# Substitutions in a minibinder for RNA polymerase subunit alpha

The target is DNA-directed RNA polymerase subunit alpha from Araneoidea, possibly a single domain of it.

Target sequence: MRNLVLTRNDKLCFSIEELPTCEGNVKPKEAEKRNVGFVCYRMNDPESKHLLINASKRVLTELESLDRDFTEIVEVAKRC

Starting binder: SAEELEEEAREAVRHAVAQLQDQLYRARNRRDMRRALGVVFFYEEELPPYIAIVRRKDPALAAELDRVIAEIRRRAQ

Predicted complex (target, then binder):
Amino acid sequence: MRNLVLTRNDKLCFSIEELPTCEGNVKPKEAEKRNVGFVCYRMNDPESKHLLINASKRVLTELESLDRDFTEIVEVAKRC
Amino acid sequence: SAEELEEEAREAVRHAVAQLQDQLYRARNRRDMRRALGVVFFYEEELPPYIAIVRRKDPALAAELDRVIAEIRRRAQ
Repeated sequence: MRNLVLTRNDKLCFSIEELPTCEGNVKPKEAEKRNVGFVCYRMNDPESKHLLINASKRVLTELESLDRDFTEIVEVAKRC
Repeated sequence: SAEELEEEAREAVRHAVAQLQDQLYRARNRRDMRRALGVVFFYEEELPPYIAIVRRKDPALAAELDRVIAEIRRRAQ
């Protein structure tokens, strides 16, 4: 389980929920599509650095309480 | 302690590799790869202290990061 990070419009965006992933960085054998909300921060925002470092370590539950900036259909791991 | 910082650096780099590998798996086209390259730029700007530690203490993990970054750059062209 991990928050997805991506860039959009020169901002760093984090999924508001943890998404299923495969342990050991392996490609999932089966994936499904899920509509996922994201919260975005400007690249020079101090919060971007904090979130990037913490999103790489653990779930950021504080993101779930925020109004999302957009949603996007992403593929999430179903079976590894 | 130095051991705690070393483990923290490994964790941060390990998670960055996993995040970038997810970007590679998800990418459908060059646009997706350019978005992944944007995430690479953030890691390269924000993780240098951790990356420096990992290059010295866990060169295999550093090589793994280098490989995934190189592949993203190649596919984003």

Every structure and binding outcome here is computed rather than measured.

## Tyr25Trp

Tyr25 sits in the binder's first helix, and its contacts are unknown because the starting design cannot be placed reliably on the target. Is Tyr25Trp predicted to be harmful or helpful?

Helpful, apparently. Trp25 rests against target Lys27, Pro28, Glu75 and Val76, where its broader ring probably provides an anchor. This variant becomes the running best.

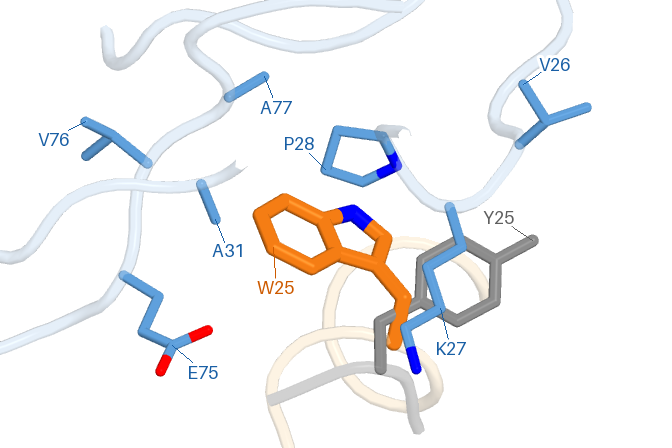
Tyr25Trp near target Lys27, Pro28, Glu75 and Val76, with the old side chain gray, the new one orange and target residues blue. The close-ups each come from a single predicted structure, whose polar contacts are dashed; the text follows the consensus of the predictions, so the two can differ.

## Gln19Asn + Gln23Val + Phe42Tyr

In the first helix, Gln19 and Gln23 both hydrogen-bond to the backbone of target Val5, and Gln19 also to that of Asn3. Phe42, in the second helix, lies against target Leu12, Met43 and Leu52. If built, would this variant be expected to outbind the running best?

Most likely, yes, and all three substitutions carry forward. Asn19 hydrogen-bonds to target Arg2, while Val23 makes little contact. Tyr42 keeps the ring's packing and adds a hydrogen bond to the target's Met43 backbone. The new bonds may help, but the credit cannot be divided.

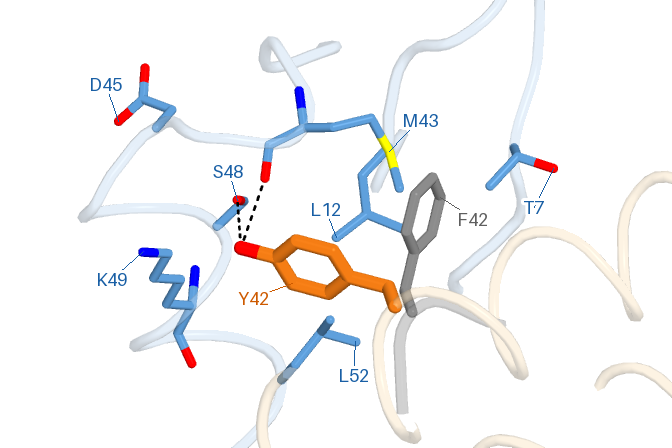
Phe42Tyr beside target Leu12, Met43 and Leu52.

## His15Gln + Asn19Leu + Gly38Arg

Binder His15 and Asn19 hydrogen-bond to target Arg2, and His15 also bonds to the backbone of target Leu51 and Leu52. Gly38, in the second helix, grazes target Thr7. Is this variant predicted to be the better binder?

No, it is predicted to be far worse, with no dependable pose, and is dropped. Lost hydrogen bonds or a long, charged residue at 38 could be responsible.

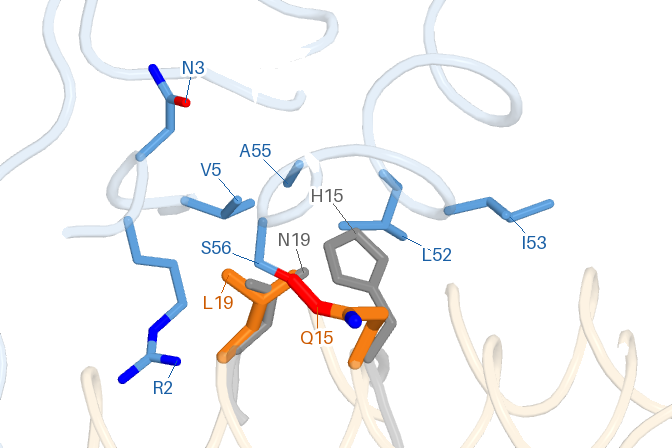
His15Gln + Asn19Leu near target Arg2, Val5, Leu52 and Ile53.

## Ala12Leu + Arg35Gln + Gly38Ile

Binder Ala12 only brushes target Ile53, as Gly38 does Thr7. Binder Arg35 lies along target Leu6 and Thr7 and forms a salt bridge with Glu72. Do these substitutions strengthen predicted binding?

Yes, and this becomes the running best. The pose shifts, Gln35 hydrogen-bonds to target Asp10, and Ile38 meets target Met43, while Leu12 still makes little contact. Added nonpolar packing and new hydrogen bonds may together outweigh the lost salt bridge.

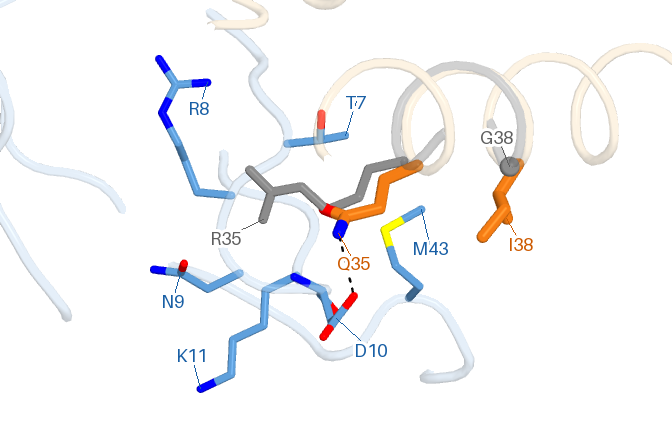
Arg35Gln + Gly38Ile near target Thr7, Asp10 and Met43, with the old binder laid onto the new pose.

## Leu12Ile + Val17Thr + Val39Phe

Binder Leu12 skims target Ile53, Val17 touches target Asn25, and Val39, in the second helix, meets target Leu52. Is this combination harmful or helpful in the model?

Very harmful, apparently, so it is discarded. Ile12 packs against target Ile53, Thr17 loses steady contact, and Phe39 reaches target Val5, Leu6, Thr7, Leu12 and Leu52. The pose moves and binder Asp22 loses its hold on target Leu4 and Val5, which suggests crowding.

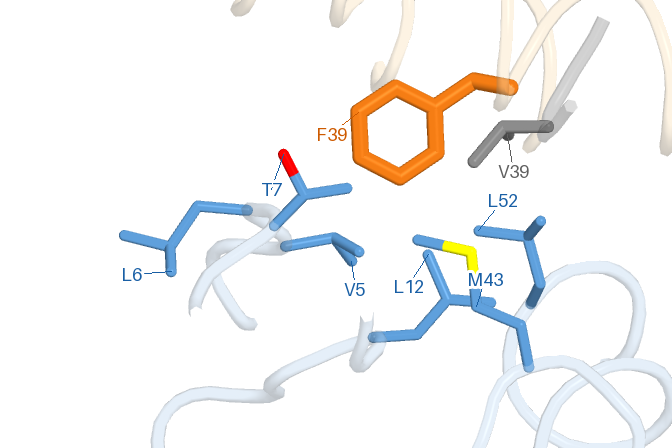
Val39Phe among target Val5, Leu6, Thr7, Leu12 and Leu52.

## Val39Phe

Binder Val39, which contacts target Leu52, now changes alone. Would this variant be expected to beat the running best?

Probably not; it would fall far short, and valine stays. The ring reaches the same target residues as before, while binder Ala18, Asn19 and Asp22 lose contacts with target Arg2, Val5 and Leu4, respectively. It seems to wedge the first helix away, and is enough by itself to cause a large predicted loss.

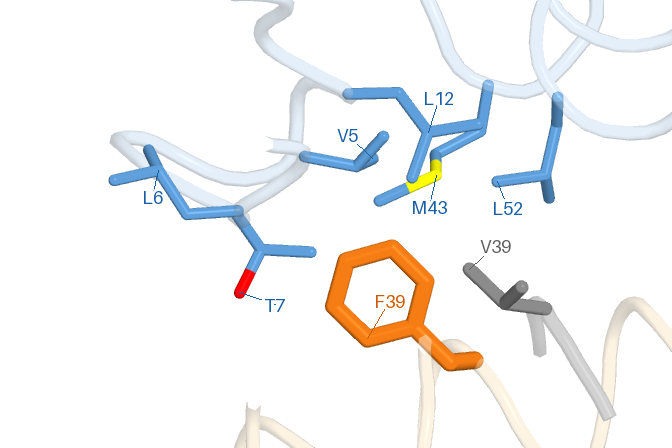
Val39Phe alone, near target Val5, Leu6, Leu12 and Leu52.

## Val23Trp + Arg28Glu + Val39Tyr

Binder Val23 rests on target Val5 and Leu6, and Val39 on target Leu52. Arg28, in the binder's loop, lies close to the like-charged target Arg8. Is this variant predicted to bind better?

No, far worse: it has no credible placement and is set aside. Tyr39 may crowd the interface as phenylalanine seemed to, although the other substitutions could contribute.

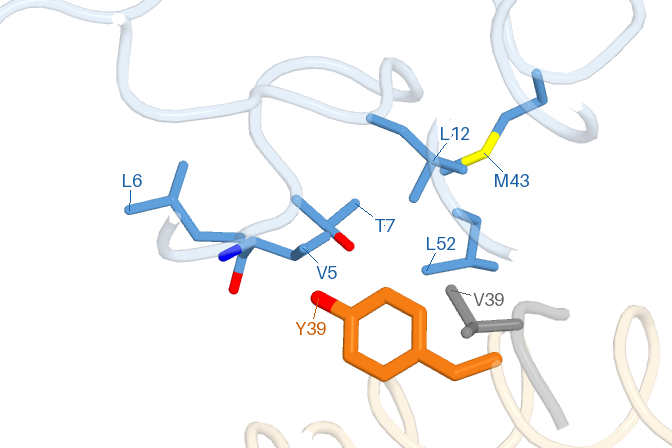
Val39Tyr with target Val5, Leu6, Leu12 and Leu52.

## Asn19Gln + Arg26Gln + Arg28Lys

Binder Asn19 hydrogen-bonds to target Arg2. Arg26, in the first helix, touches target Leu6 and bonds to the Glu75 backbone, while binder Arg28 neighbors target Arg8. Does this trio strengthen modelled binding?

No, it gets much weaker, and the running best stands. The Arg2 and Glu75 bonds disappear, and a new salt bridge from Lys28 to target Glu72 evidently fails to compensate. Lengthening residue 19 is a plausible but unproven cause.

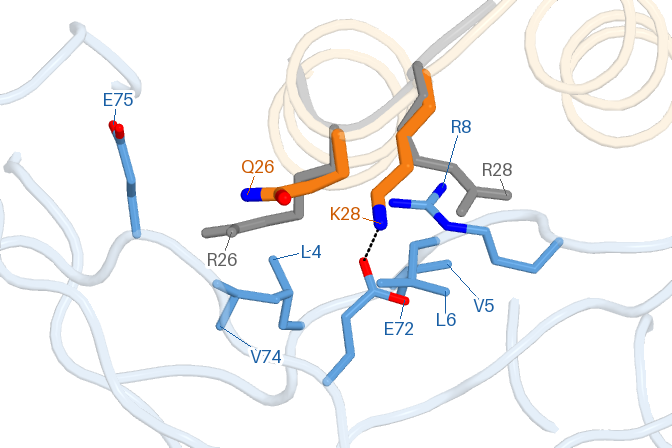
Arg26Gln + Arg28Lys near target Leu4, Leu6, Arg8, Glu72 and Glu75.

## Ala18Pro

The backbone of binder Ala18 hydrogen-bonds to target Arg2 and Asn25. Is proline predicted to harm or help here?

It appears to harm, so alanine remains. Pro18 touches both residues but bonds to neither. Lacking a backbone NH, proline probably distorts the first helix, and binder Asp22 and Val23 lose packing too.

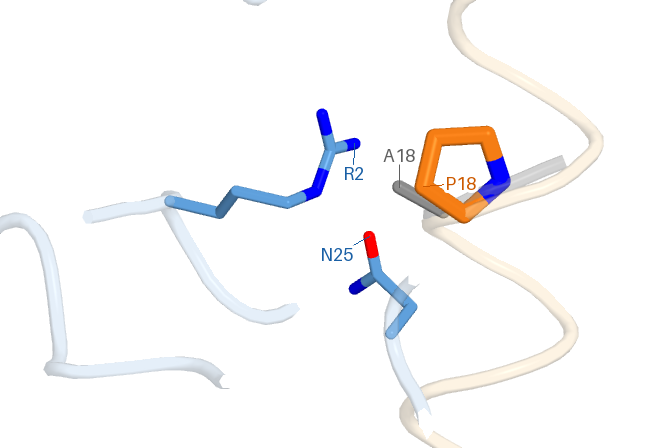
Ala18Pro beside target Arg2 and Asn25.

## His15Phe

Binder His15 now touches only target Ala55. Would the His15Phe variant be expected to outdo the running best?

Probably not; they would be about even, and it is not adopted. Phe15 spreads over target Leu52, Ile53, Asn54 and Ala55. The contacts do not explain why this brings no gain.

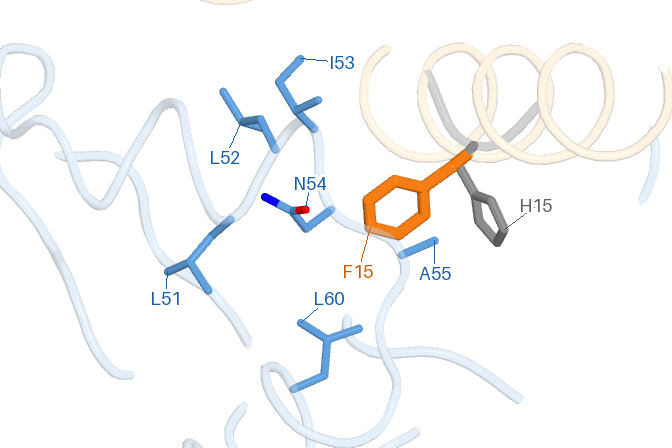
His15Phe against target Leu52, Ile53, Asn54 and Ala55.

## Glu11Leu + Arg28Tyr + Tyr43Arg

Binder Glu11 has no steady partner, and Arg28 lies against target Arg8. Tyr43, in the second helix, packs against target Leu52 and Ile53 and bonds to the Leu52 backbone. Is this variant the better predicted binder?

No, it is far worse, lacks a trustworthy pose and is dropped. Arg43 may be a poor match for that nonpolar patch, which has target Lys49 nearby, but its effect is not isolated.

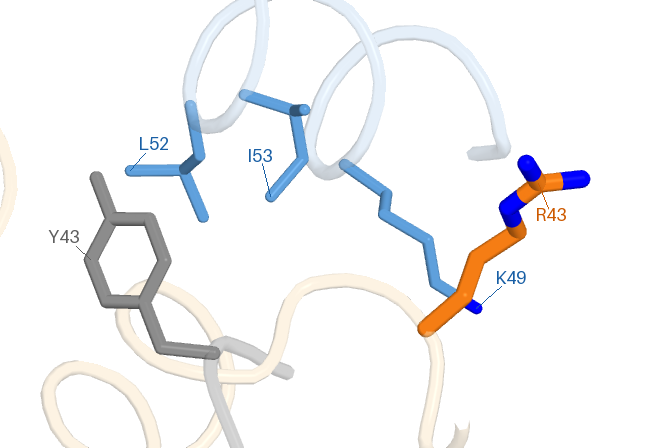
Tyr43Arg near target Lys49, Leu52 and Ile53, with the variant laid onto the earlier design's pose.

## Val23Leu

Binder Val23 contacts target Val5 and Leu6. Does leucine strengthen the computed binding?

No, it stays about the same, and valine is retained. Leu23 touches the same pair, so its extra carbon seems to add little.

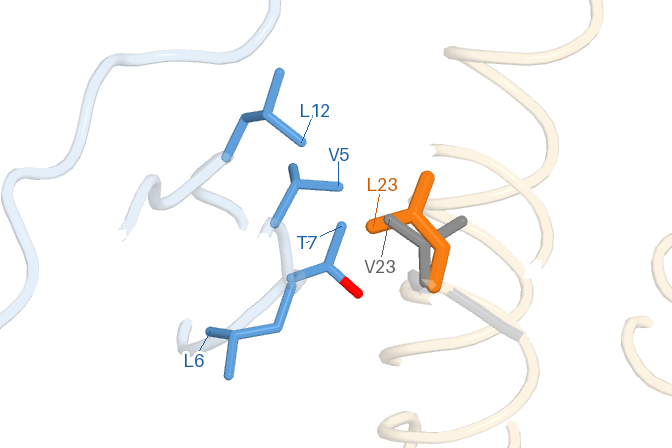
Val23Leu next to target Val5 and Leu6.

## His15Phe + Gln21Thr + Arg28Lys

Binder His15 touches target Ala55, Gln21 hydrogen-bonds to the target's Asn25 backbone, and Arg28 sits by target Arg8. Is changing all three predicted to be harmful or helpful?

Helpful, apparently, giving a new running best. In a shifted pose, Phe15 nestles among target Arg2, Val5, Leu52, Ala55 and Ser56, and binder Glu8 forms a salt bridge with target Lys57. Thr21 still touches target Asn25, while Lys28 leaves target Arg8, perhaps easing repulsion. Since His15Phe alone was neutral, any benefit from it probably depends on the accompanying changes.

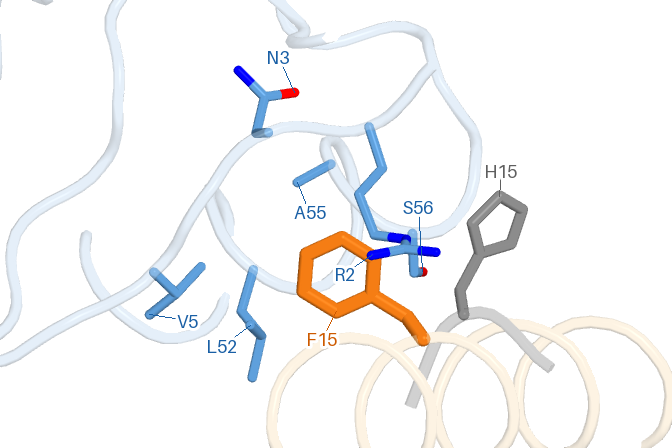
His15Phe among target Arg2, Val5, Leu52, Ala55 and Ser56.

## Glu11Asn

Glu11, in the first helix, makes glancing contact with target Ser56 and Lys57. If made, would this variant be expected to bind more tightly than the running best?

Probably not; they would be level, so Glu11 stays. Asn11 packs against target Ser56, but binder Glu8 loses its salt bridge to target Lys57, and the two effects may cancel.

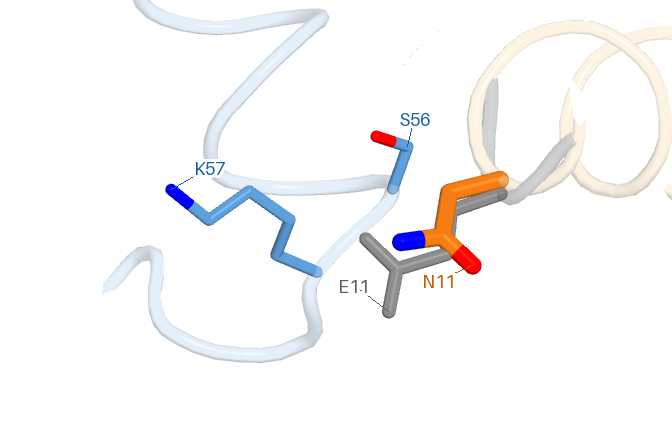
Glu11Asn beside target Ser56 and Lys57.

## Tyr42His + Glu46Asp + Tyr50Asn

Along the second helix, Tyr42 covers target Leu12, Met43 and Ser48. Both it and binder Glu46 hydrogen-bond with target Lys49, which binder Tyr50 grazes. Is this variant predicted to be better?

No, it is predicted to be worse and is left behind. His42 touches only target Leu52, Asp46 scarcely reaches target Lys49, and Asn50 has no steady contact. The smaller residues probably sacrifice both packing and hydrogen bonding.

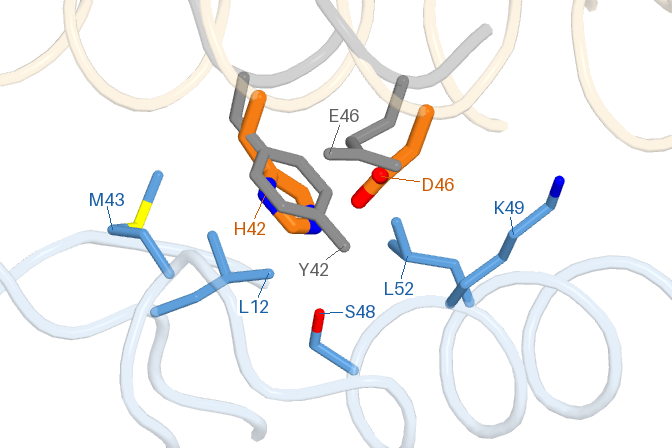
Tyr42His + Glu46Asp near target Leu12, Met43, Ser48, Lys49 and Leu52.

## Asn19Val

Binder Asn19 now lies against target Val5 and hydrogen-bonds to its backbone. Does valine strengthen predicted binding?

No, it weakens, and asparagine is kept. Val19 preserves the packing, but its side chain cannot hydrogen-bond. The pose shifts and binder Leu12 loses target Leu52 and Ile53, suggesting that a short polar residue at 19 helps position the helix.

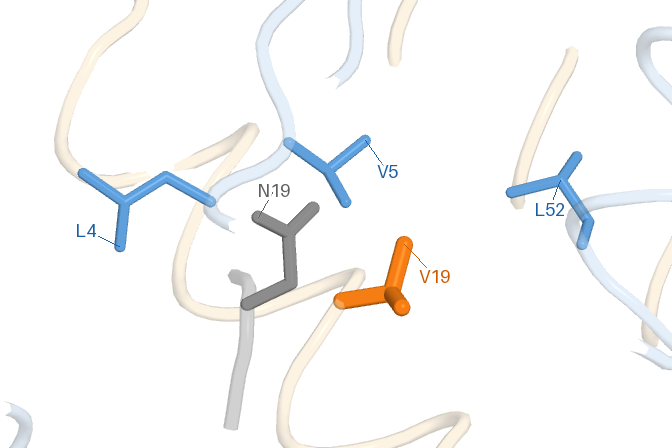
Asn19Val near target Leu4, Val5 and Leu52.

## Ile38Thr + Val39Ala + Tyr43Leu

Binder Ile38 touches target Thr7, Val39 touches target Leu6 and Thr7, and Tyr43 meets target Leu52. Are these smaller side chains harmful or helpful in the model?

Neither, apparently, so the running best is unchanged. Thr38 contacts target Thr7 and Met43, while Ala39 and Leu43 contribute little. New packing from binder Leu47 and Tyr50 onto target Lys49 and Ile53 may make up the difference.

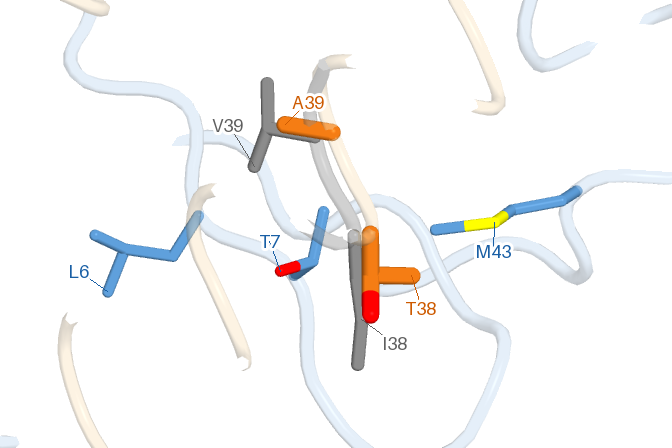
Ile38Thr + Val39Ala near target Leu6, Thr7 and Met43.

## Arg26Leu

Binder Arg26 lies against target Leu4 and hydrogen-bonds to the Glu75 backbone. Would the Arg26Leu variant be expected to beat the running best?

Most likely, yes, and it is kept. Leu26 gives up the hydrogen bond but packs against target Leu4, Val74 and Glu75, and binder Trp25 gains contact with target Asn25. This largely nonpolar patch probably suits leucine better than a charged side chain.

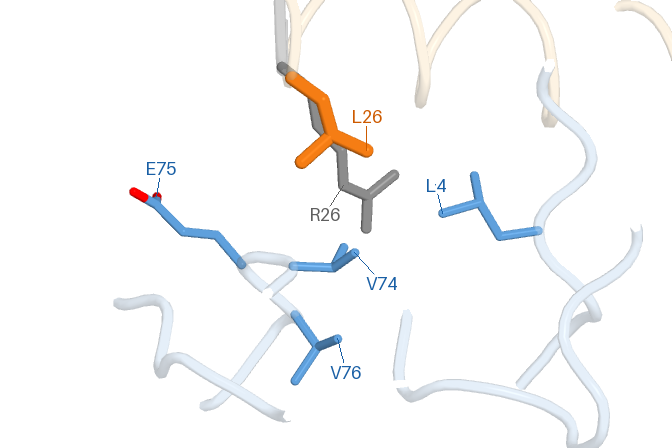
Arg26Leu against target Leu4, Val74 and Glu75.

## What the predictions favor

The Arg26Leu variant is the best overall, with a confidently modelled interface and far better predicted binding than the start.

Final binder: SAEELEEEARELVRFAVANLTDVLWLAKNRRDMRQALIVVFYYEEELPPYIAIVRRKDPALAAELDRVIAEIRRRAQ

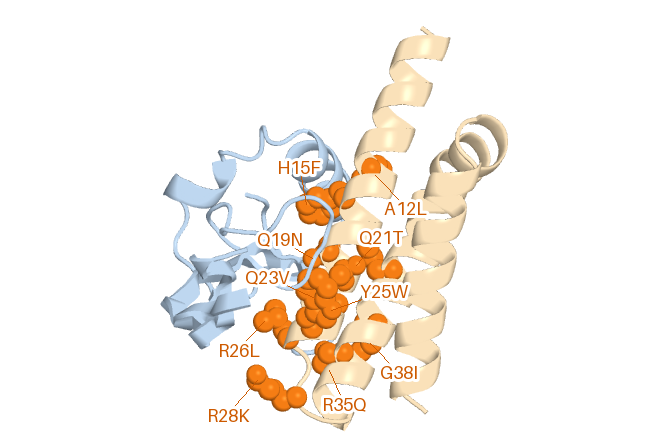
The final complex, with the target pale blue, the binder pale orange and side chains that differ from the start as orange spheres.

On the binder's first helix, the predictions favor tryptophan at 25 against target Lys27 and Pro28, leucine at 26 against target Leu4 and Val74, and asparagine at 19 bonding to the target's Val5 backbone. Single substitutions support each of these. With less direct evidence, they favor nonpolar Leu12 and Phe15 around target Leu52, and salt bridges from binder Glu8, Asp22 and Lys28 to target Lys57, Arg2 and Glu75, respectively.

On the second helix, the preferred design has polar Gln35 bonding to target Thr7, Ile38 packing beside it, and Tyr42 covering target Leu12 and Met43. Binder position 39 appears to need a small side chain such as valine. The predictions argue against an aromatic ring there, proline at 18, and replacing Asn19 with a nonpolar residue.